# Nanobody mutations at the YjcQ interface

The target is the YjcQ protein from Lysinibacillus.

Target sequence: MNKETIEKRKDLRMHLLIHLYEHYFKNKDKARYLRMKTEDIIADSETELAYKYLVDKGFVKNQSTSSITTLIITVDGIDFLESHILN

Starting nanobody, numbered sequentially along the chain: EVQLVESGGGLVQPGGSLRLSCAASGRTDSTLADGWFRQAPGKGRELVASILSESGPTYYPDSVEGRFTISRDNAKRMVYLQMNSLRAEDTAVYYCAALALEDDGLYAWYWGQGTQVTVSS

Predicted starting complex, target first:
């Protein structure tokens, strides 16, 4: 029903994917995984859903404990972003 | 550690504008993203604006899109939220937040104390 809500969910997915892309390439060494508190991800339901979508799509890999979540963009996520940015 | 102090909250009439400021101090060179969250009475905390530190892309939910603008001044270590066309539903405590590296190598959101925004005639 609400096109703006659908578009904002798509925008959030892209925003979070770009964040992981920039982290990946800024950290040339071994810190390519972004590690953050799990509670910070699940505190906002739209953010949590956006990461779940990206993981299910294969653009992000995650590993979560009750306290720490690690996230990394995949090659498929990199390819997707670069094709969309260049368009 | 990152320390955040908000200012600029207050009482404003519907349709009015308000600019929130967030002064950051401490280890700000490890910040990956800045944001503003809000929490109304009886509701959960809601992201209302986010800006990435490196490239500068912004995100807003549709509830505030076109009305709120986040910006950064890295030289002054300030983050701002310009709020226009305010509505009663915008009444909340607004929190500045920074996603930054802790001493243990874990990124976490650091939060300010919050500033009250009340939109009422």
């Amino acid at each position: 029903m609400n096109k703006e809500t659908i578009e904002k969910r798509k925008d959030l997915r892209m925003h979070l994917l770009i964040h992981l892309y920039e982290h990946y390439f800024k950290n040339k060494d071994k810190a390519r995984y972004l590690r953050m508190k799990t509670e910070d991800i699940i505190a906002d339901s739209e953010t949590e859903l956006a990461y779940k979508y990206l993981v299910d799509k294969g653009f992000v890999k995650n590993q979560s404990t009750s306290s720490i979540t690690t996230l990394i963009i995949t090659v498929d996520g990199i390819d997707f972003l670069e094709s969309h940015i260049l368009n | 550690e990152v320390q955040l102090v908000e200012s600029g909250g207050g009482l404003v009439q519907p349709g009015g504008s308000l600019r929130l400021s967030c002064a950051a101090s401490g280890r700000t060179d490890s910040t990956l993203a800045d944001g503003w969250f809000r929490q109304a009475p009886g509701k959960g905390r809601e992201l209302v604006a986010s800006i990435l530190s490196e490239s500068g892309p912004t995100y807003y939910p549709d509830s505030v899109e076109g009305r709120f603008t986040i910006s950064r001044d890295n030289a002054k270590r300030m983050v701002y939220l310009q709020m226009n066309s305010l509505r009663a539903e915008d009444t909340a405590v607004y929190y500045c937040a920074a996603l930054a590296l802790e001493d243990d190598g874990l990124y976490a959101w650091y939060w300010g104390q919050g500033t009250q925004v009340t939109v009422s005639s």

All structures and changes in binding described here are predictions, not measurements.

## Across the CDR loops

Trial 1. What does A to D at position 108, in CDR3, do to the starting design?

Result: Predicted binding is weaker. The alanine rests against the target's K37. Aspartate might seem a natural partner for lysine, but the variant cannot be placed reliably, perhaps because the spot suits a small, uncharged side chain.

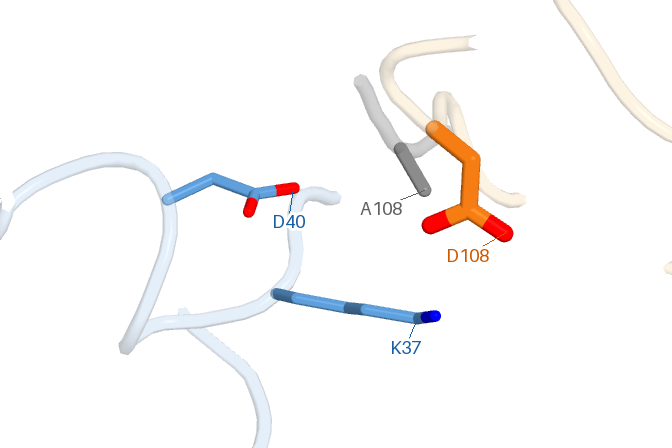
A to D at position 108 (old side chain gray, new orange), with target K37 and D40 in blue. Each close-up shows one of several predicted models, with close polar atoms joined by dashes; the text follows the consensus of the predictions, so the two can differ.

Trial 2. How do L to Y at position 52, T to E at position 58 and L to Q at position 106 fare together?

Result: The variant ranks lower, and its placement is uncertain. Binder L52 lies against target H15, I18 and H19, T58 grazes H15, and L106 covers target R35, M36, K37 and I68. Replacing both leucines may cost nonpolar contact, but no mutation is isolated.

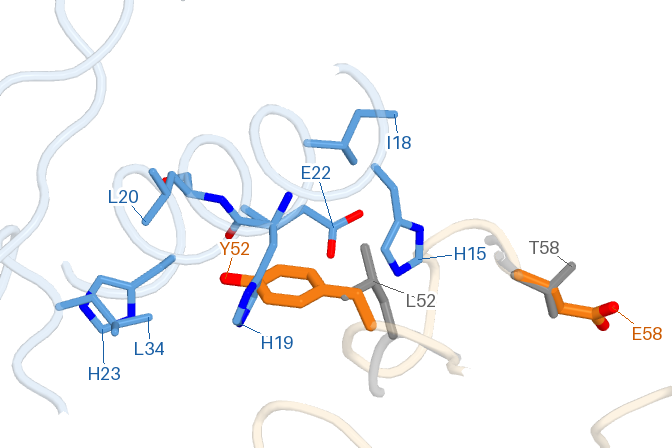
The mutations at 52 and 58, overlaid on the earlier pose, with target H15, I18 and H19.

Trial 3. What about L to R at position 32, L to W at position 52 and Y to K at position 59?

Result: Predicted binding is reduced, with no dependable model of the complex. Binder L32 in CDR1 touches target H19, while Y59 spans target D11, L12 and H15. Added positive charge or the bulky tryptophan could be responsible.

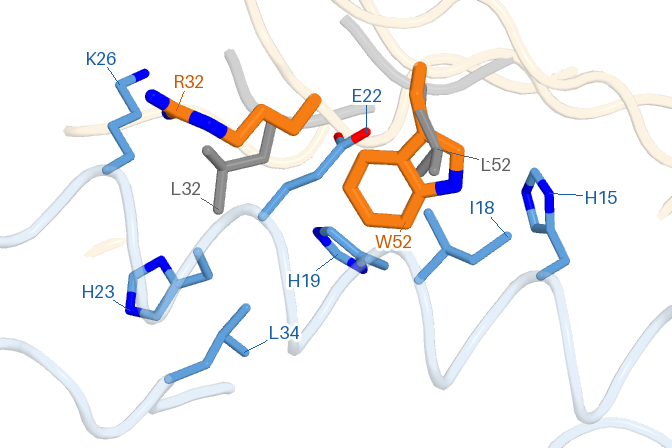
The mutations at 52 and 32, overlaid on the earlier pose, with target H15, H19 and H23.

Trial 4. Does S to T at position 55, in CDR2, matter?

Result: It ranks lower. The serine hydrogen-bonds to target E22. Threonine keeps a hydroxyl, yet its complex is uncertain, so the extra methyl may crowd the loop.

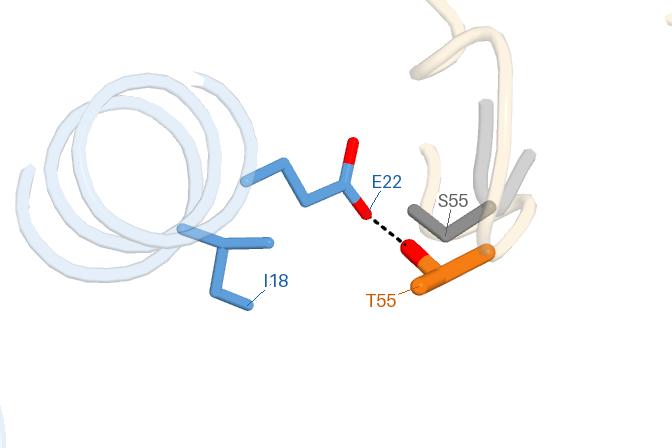
S to T at position 55, with target I18 and E22.

Trial 5. What follows from L to N at position 52, L to E at position 106 and Y to R at position 107?

Result: Predicted binding is weaker, and no trustworthy arrangement emerges. Binder Y107 touches target H23 and pairs its backbone with the target strand at R35 and K37. Losing this ring and both leucines plausibly removes too much nonpolar surface.

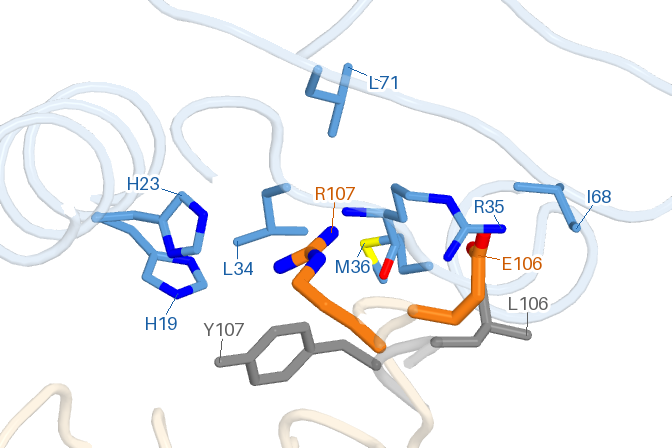
The mutations at 107 and 106, overlaid on the earlier pose, with target H23, R35 and I68.

Trial 6. How does D to N at position 34, in CDR1, fare?

Result: This variant ranks lower and cannot be positioned with confidence. Binder D34 has no steady contact with the target, so contacts do not explain the outcome.

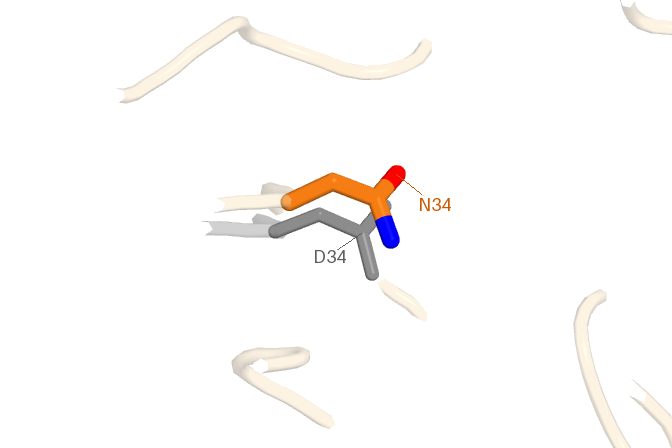
D to N at position 34, with no target residue close enough to draw.

## CDR2 and the H15 helix

Trial 7. What happens with P to D at position 57?

Result: Predicted binding is greatly improved, and this becomes the best design so far. Proline only brushes target H15, whereas aspartate hydrogen-bonds to it. Binder Y59 also gains contact with target K8, and binder L99 with target M36, although binder G105 loses its backbone hydrogen bond to R35. A short hydrogen-bond acceptor appears to suit the histidine, and removing proline may also relax the loop.

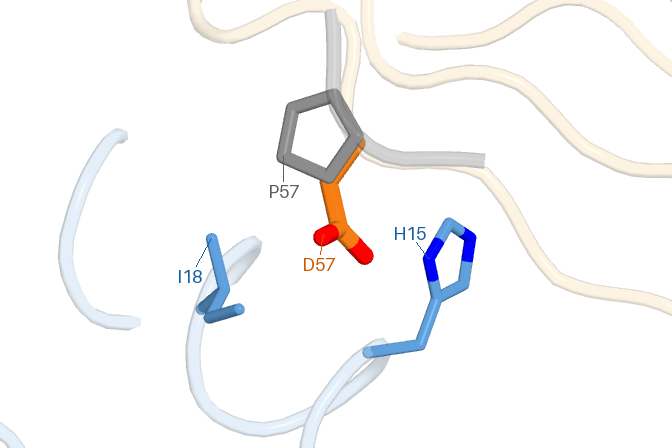
P to D at position 57, with target H15 and I18.

Trial 8. With D57 kept, what comes of S to Y at position 55, G to S at position 105 and L to G at position 106?

Result: Predicted binding is much weaker, and the complex is uncertain. Binder S55 holds target E22 through backbone and side-chain hydrogen bonds, which a large ring could disturb. Position 105 has little contact to lose, but glycine at 106 removes the side chain covering the target strand. Their effects cannot be separated.

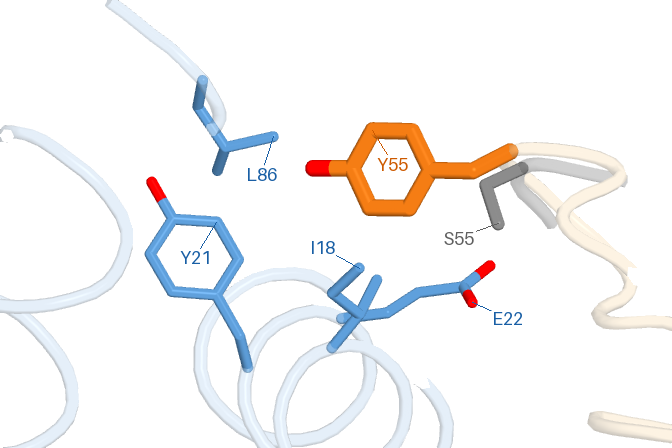
S to Y at position 55, with target I18, Y21 and E22.

Trial 9. How about L to V at position 32, L to F at position 52 and L to I at position 99?

Result: The combination ranks far lower, with no reliable placement. These leucines meet target H19, the H15/I18/H19 patch and M36, respectively. All the replacements are hydrophobic, suggesting that shape matters at one or more of these sites.

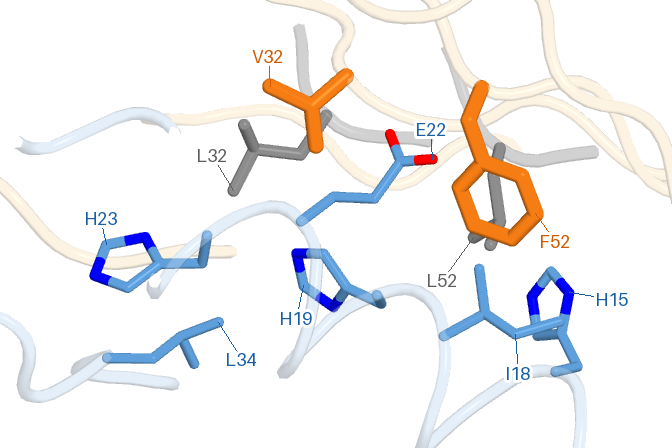
The mutations at 52 and 32, with target H15, I18 and H19.

Trial 10. What does D to R at position 57 do?

Result: Predicted binding is reduced, so D57 stays. Arginine still hydrogen-bonds to target H15, forms a salt bridge with D11 and lies along M14, H15 and I18. Binder G105 regains its bond to target R35, but binder L99 loses M36. The richer local contacts do not explain the drop; confining a long, flexible side chain may carry a cost.

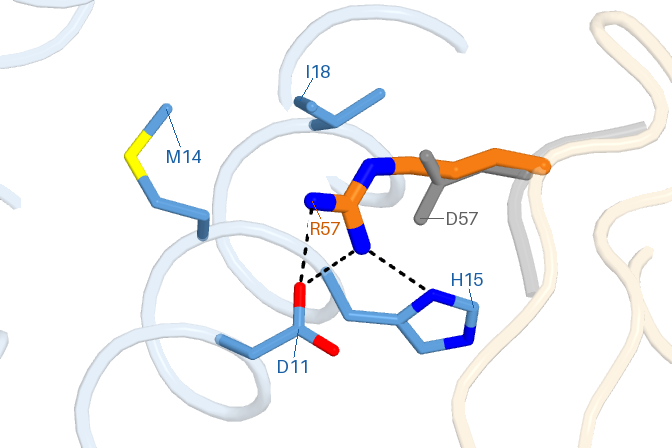
D to R at position 57, with target D11, M14, H15 and I18.

## The R35 strand and the K26 edge

Trial 11. What is the effect of T to V at position 58, G to L at position 105 and L to W at position 106?

Result: Predicted binding is stronger, and all three mutations join the best design so far. Binder V58, like the threonine, only grazes target H15. Binder L105 makes a backbone hydrogen bond to target R35, while binder D104 loses one. W106 retains contact with target R35, K37 and I68, though not M36. Its broad ring may suit the long arginine and lysine side chains, but no mutation can take sole credit.

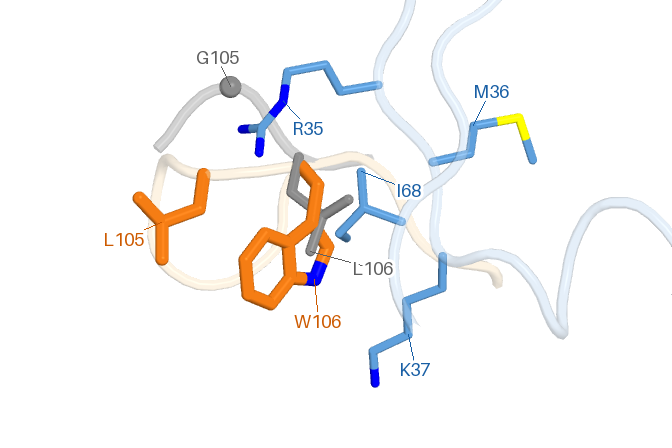
The mutations at 106 and 105, with target R35, M36, K37 and I68.

Trial 12. How does E to L at position 54, in CDR2, compare?

Result: It ranks much lower. Leucine preserves contact with target E22 but cannot form glutamate's salt bridge with K26. That charge pair therefore appears important.

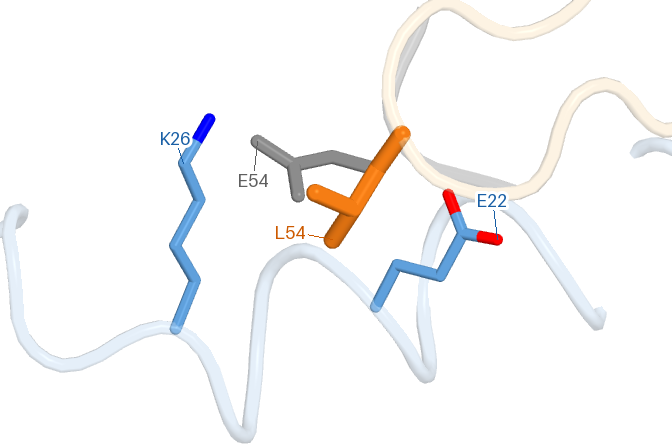
E to L at position 54, with target E22 and K26.

Trial 13. And L to Y at position 105, in CDR3?

Result: Predicted binding is weaker. Tyrosine leans against target R35, but the backbone hydrogen bond to that residue disappears. In this setting, the ring contact seems a poor exchange.

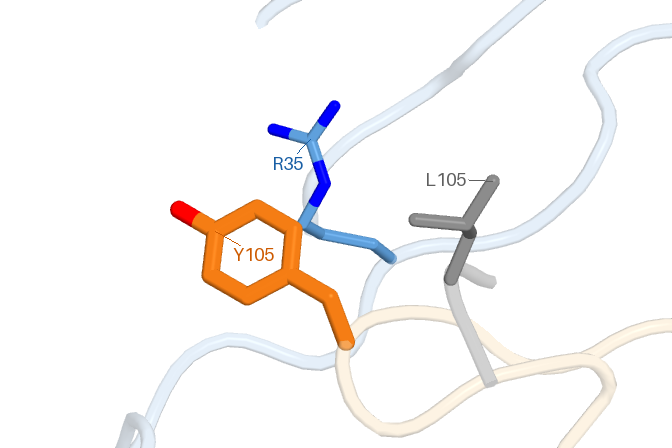
L to Y at position 105, with target R35.

## The H19 patch and the CDR3 contacts

Trial 14. What does L to Y at position 52 do on its own?

Result: Predicted binding is sharply reduced, and the complex becomes uncertain. Leucine nestles against target H15, I18 and H19, where a rigid ring may not fit. Every earlier replacement here also ranks lower, though those come with other mutations.

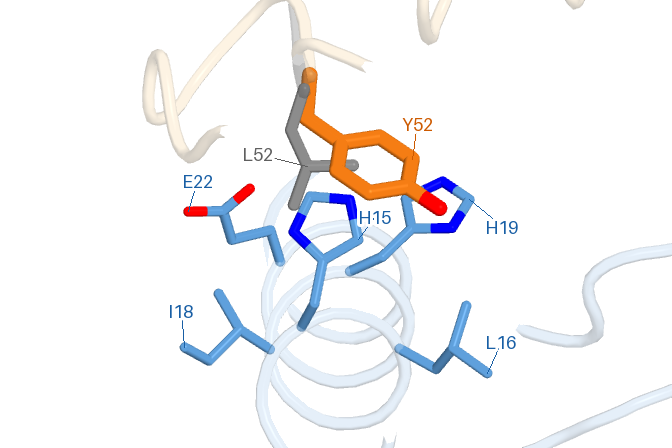
L to Y at position 52, with target H15, I18 and H19.

Trial 15. What happens with L to E at position 32?

Result: Predicted binding is improved, making this the best design so far. Leucine simply touches target H19, while glutamate hydrogen-bonds to H19 and H23 and rests against H23. Binder Y107 also regains contact with H23. These histidines appear to favor an acceptor that can reach both.

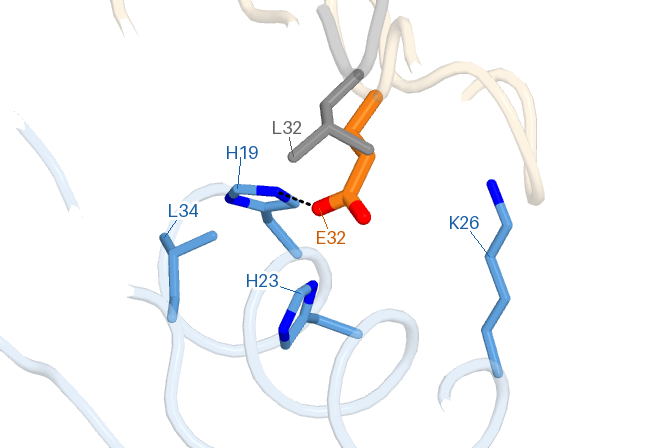
L to E at position 32, with target H19 and H23.

Trial 16. With E32 kept, how do L to Y at position 105, W to E at position 106 and W to N at position 109 fare?

Result: Predicted binding is essentially unchanged, and the mutations are not adopted. Binder Y105 trades the backbone bond to target R35 for contact with K30 and R35. E106 only skims target R35 and I68. N109 keeps tryptophan's backbone hydrogen bond and contact with target D40, an interaction that evidently needs no ring. Since Y105 alone ranks lower in trial 13, something here may offset it, but the contacts do not reveal what.

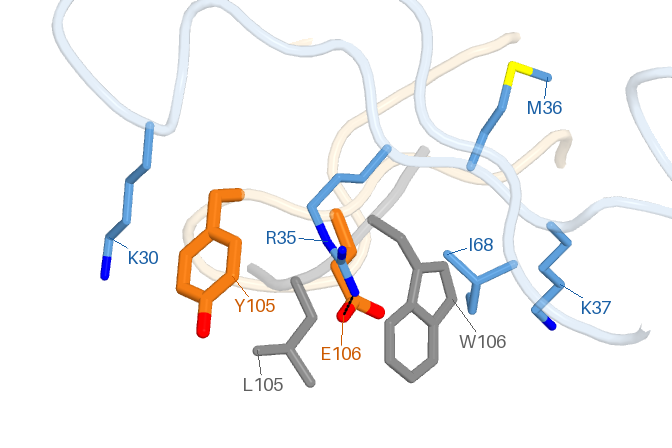
The mutations at 106 and 105, with target K30, R35, K37 and I68.

## What the target wants from a binder

The overall best design comes from trial 15 and carries E32, D57, V58, L105 and W106. It ranks far above the start, and its interface is predicted with confidence.

Final sequence: EVQLVESGGGLVQPGGSLRLSCAASGRTDSTEADGWFRQAPGKGRELVASILSESGDVYYPDSVEGRFTISRDNAKRMVYLQMNSLRAEDTAVYYCAALALEDDLWYAWYWGQGTQVTVSS

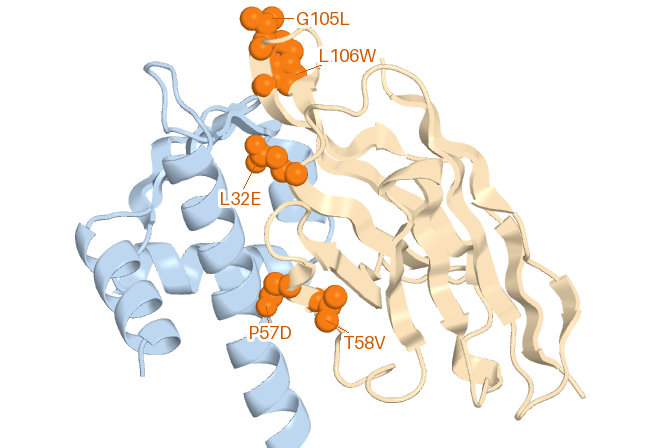
The final complex, with the target pale blue, the binder pale orange and side chains that differ from the start as orange spheres.

Along the target's helix, the predictions favor acidic binder residues: D57 for H15, E32 for H19 and H23, and E54 for K26. They also favor leucine at 52 against H15, I18 and H19, and a small serine at 55 beside E22. Binder Y59 and the framework residues Y60, D62 and E65 extend the interface toward target K8, though none is tested alone.

Along the target's strand, the favored design uses backbone hydrogen bonds from L105 and Y107, a salt bridge from E102 to K37, and a small A108. Tryptophans at 106 and 109 fit, but neither appears indispensable.

The predictions argue against a ring at binder position 52, leucine at 54, threonine at 55, proline or arginine at 57, aspartate at 108, asparagine at 34 and tyrosine introduced alone at 105.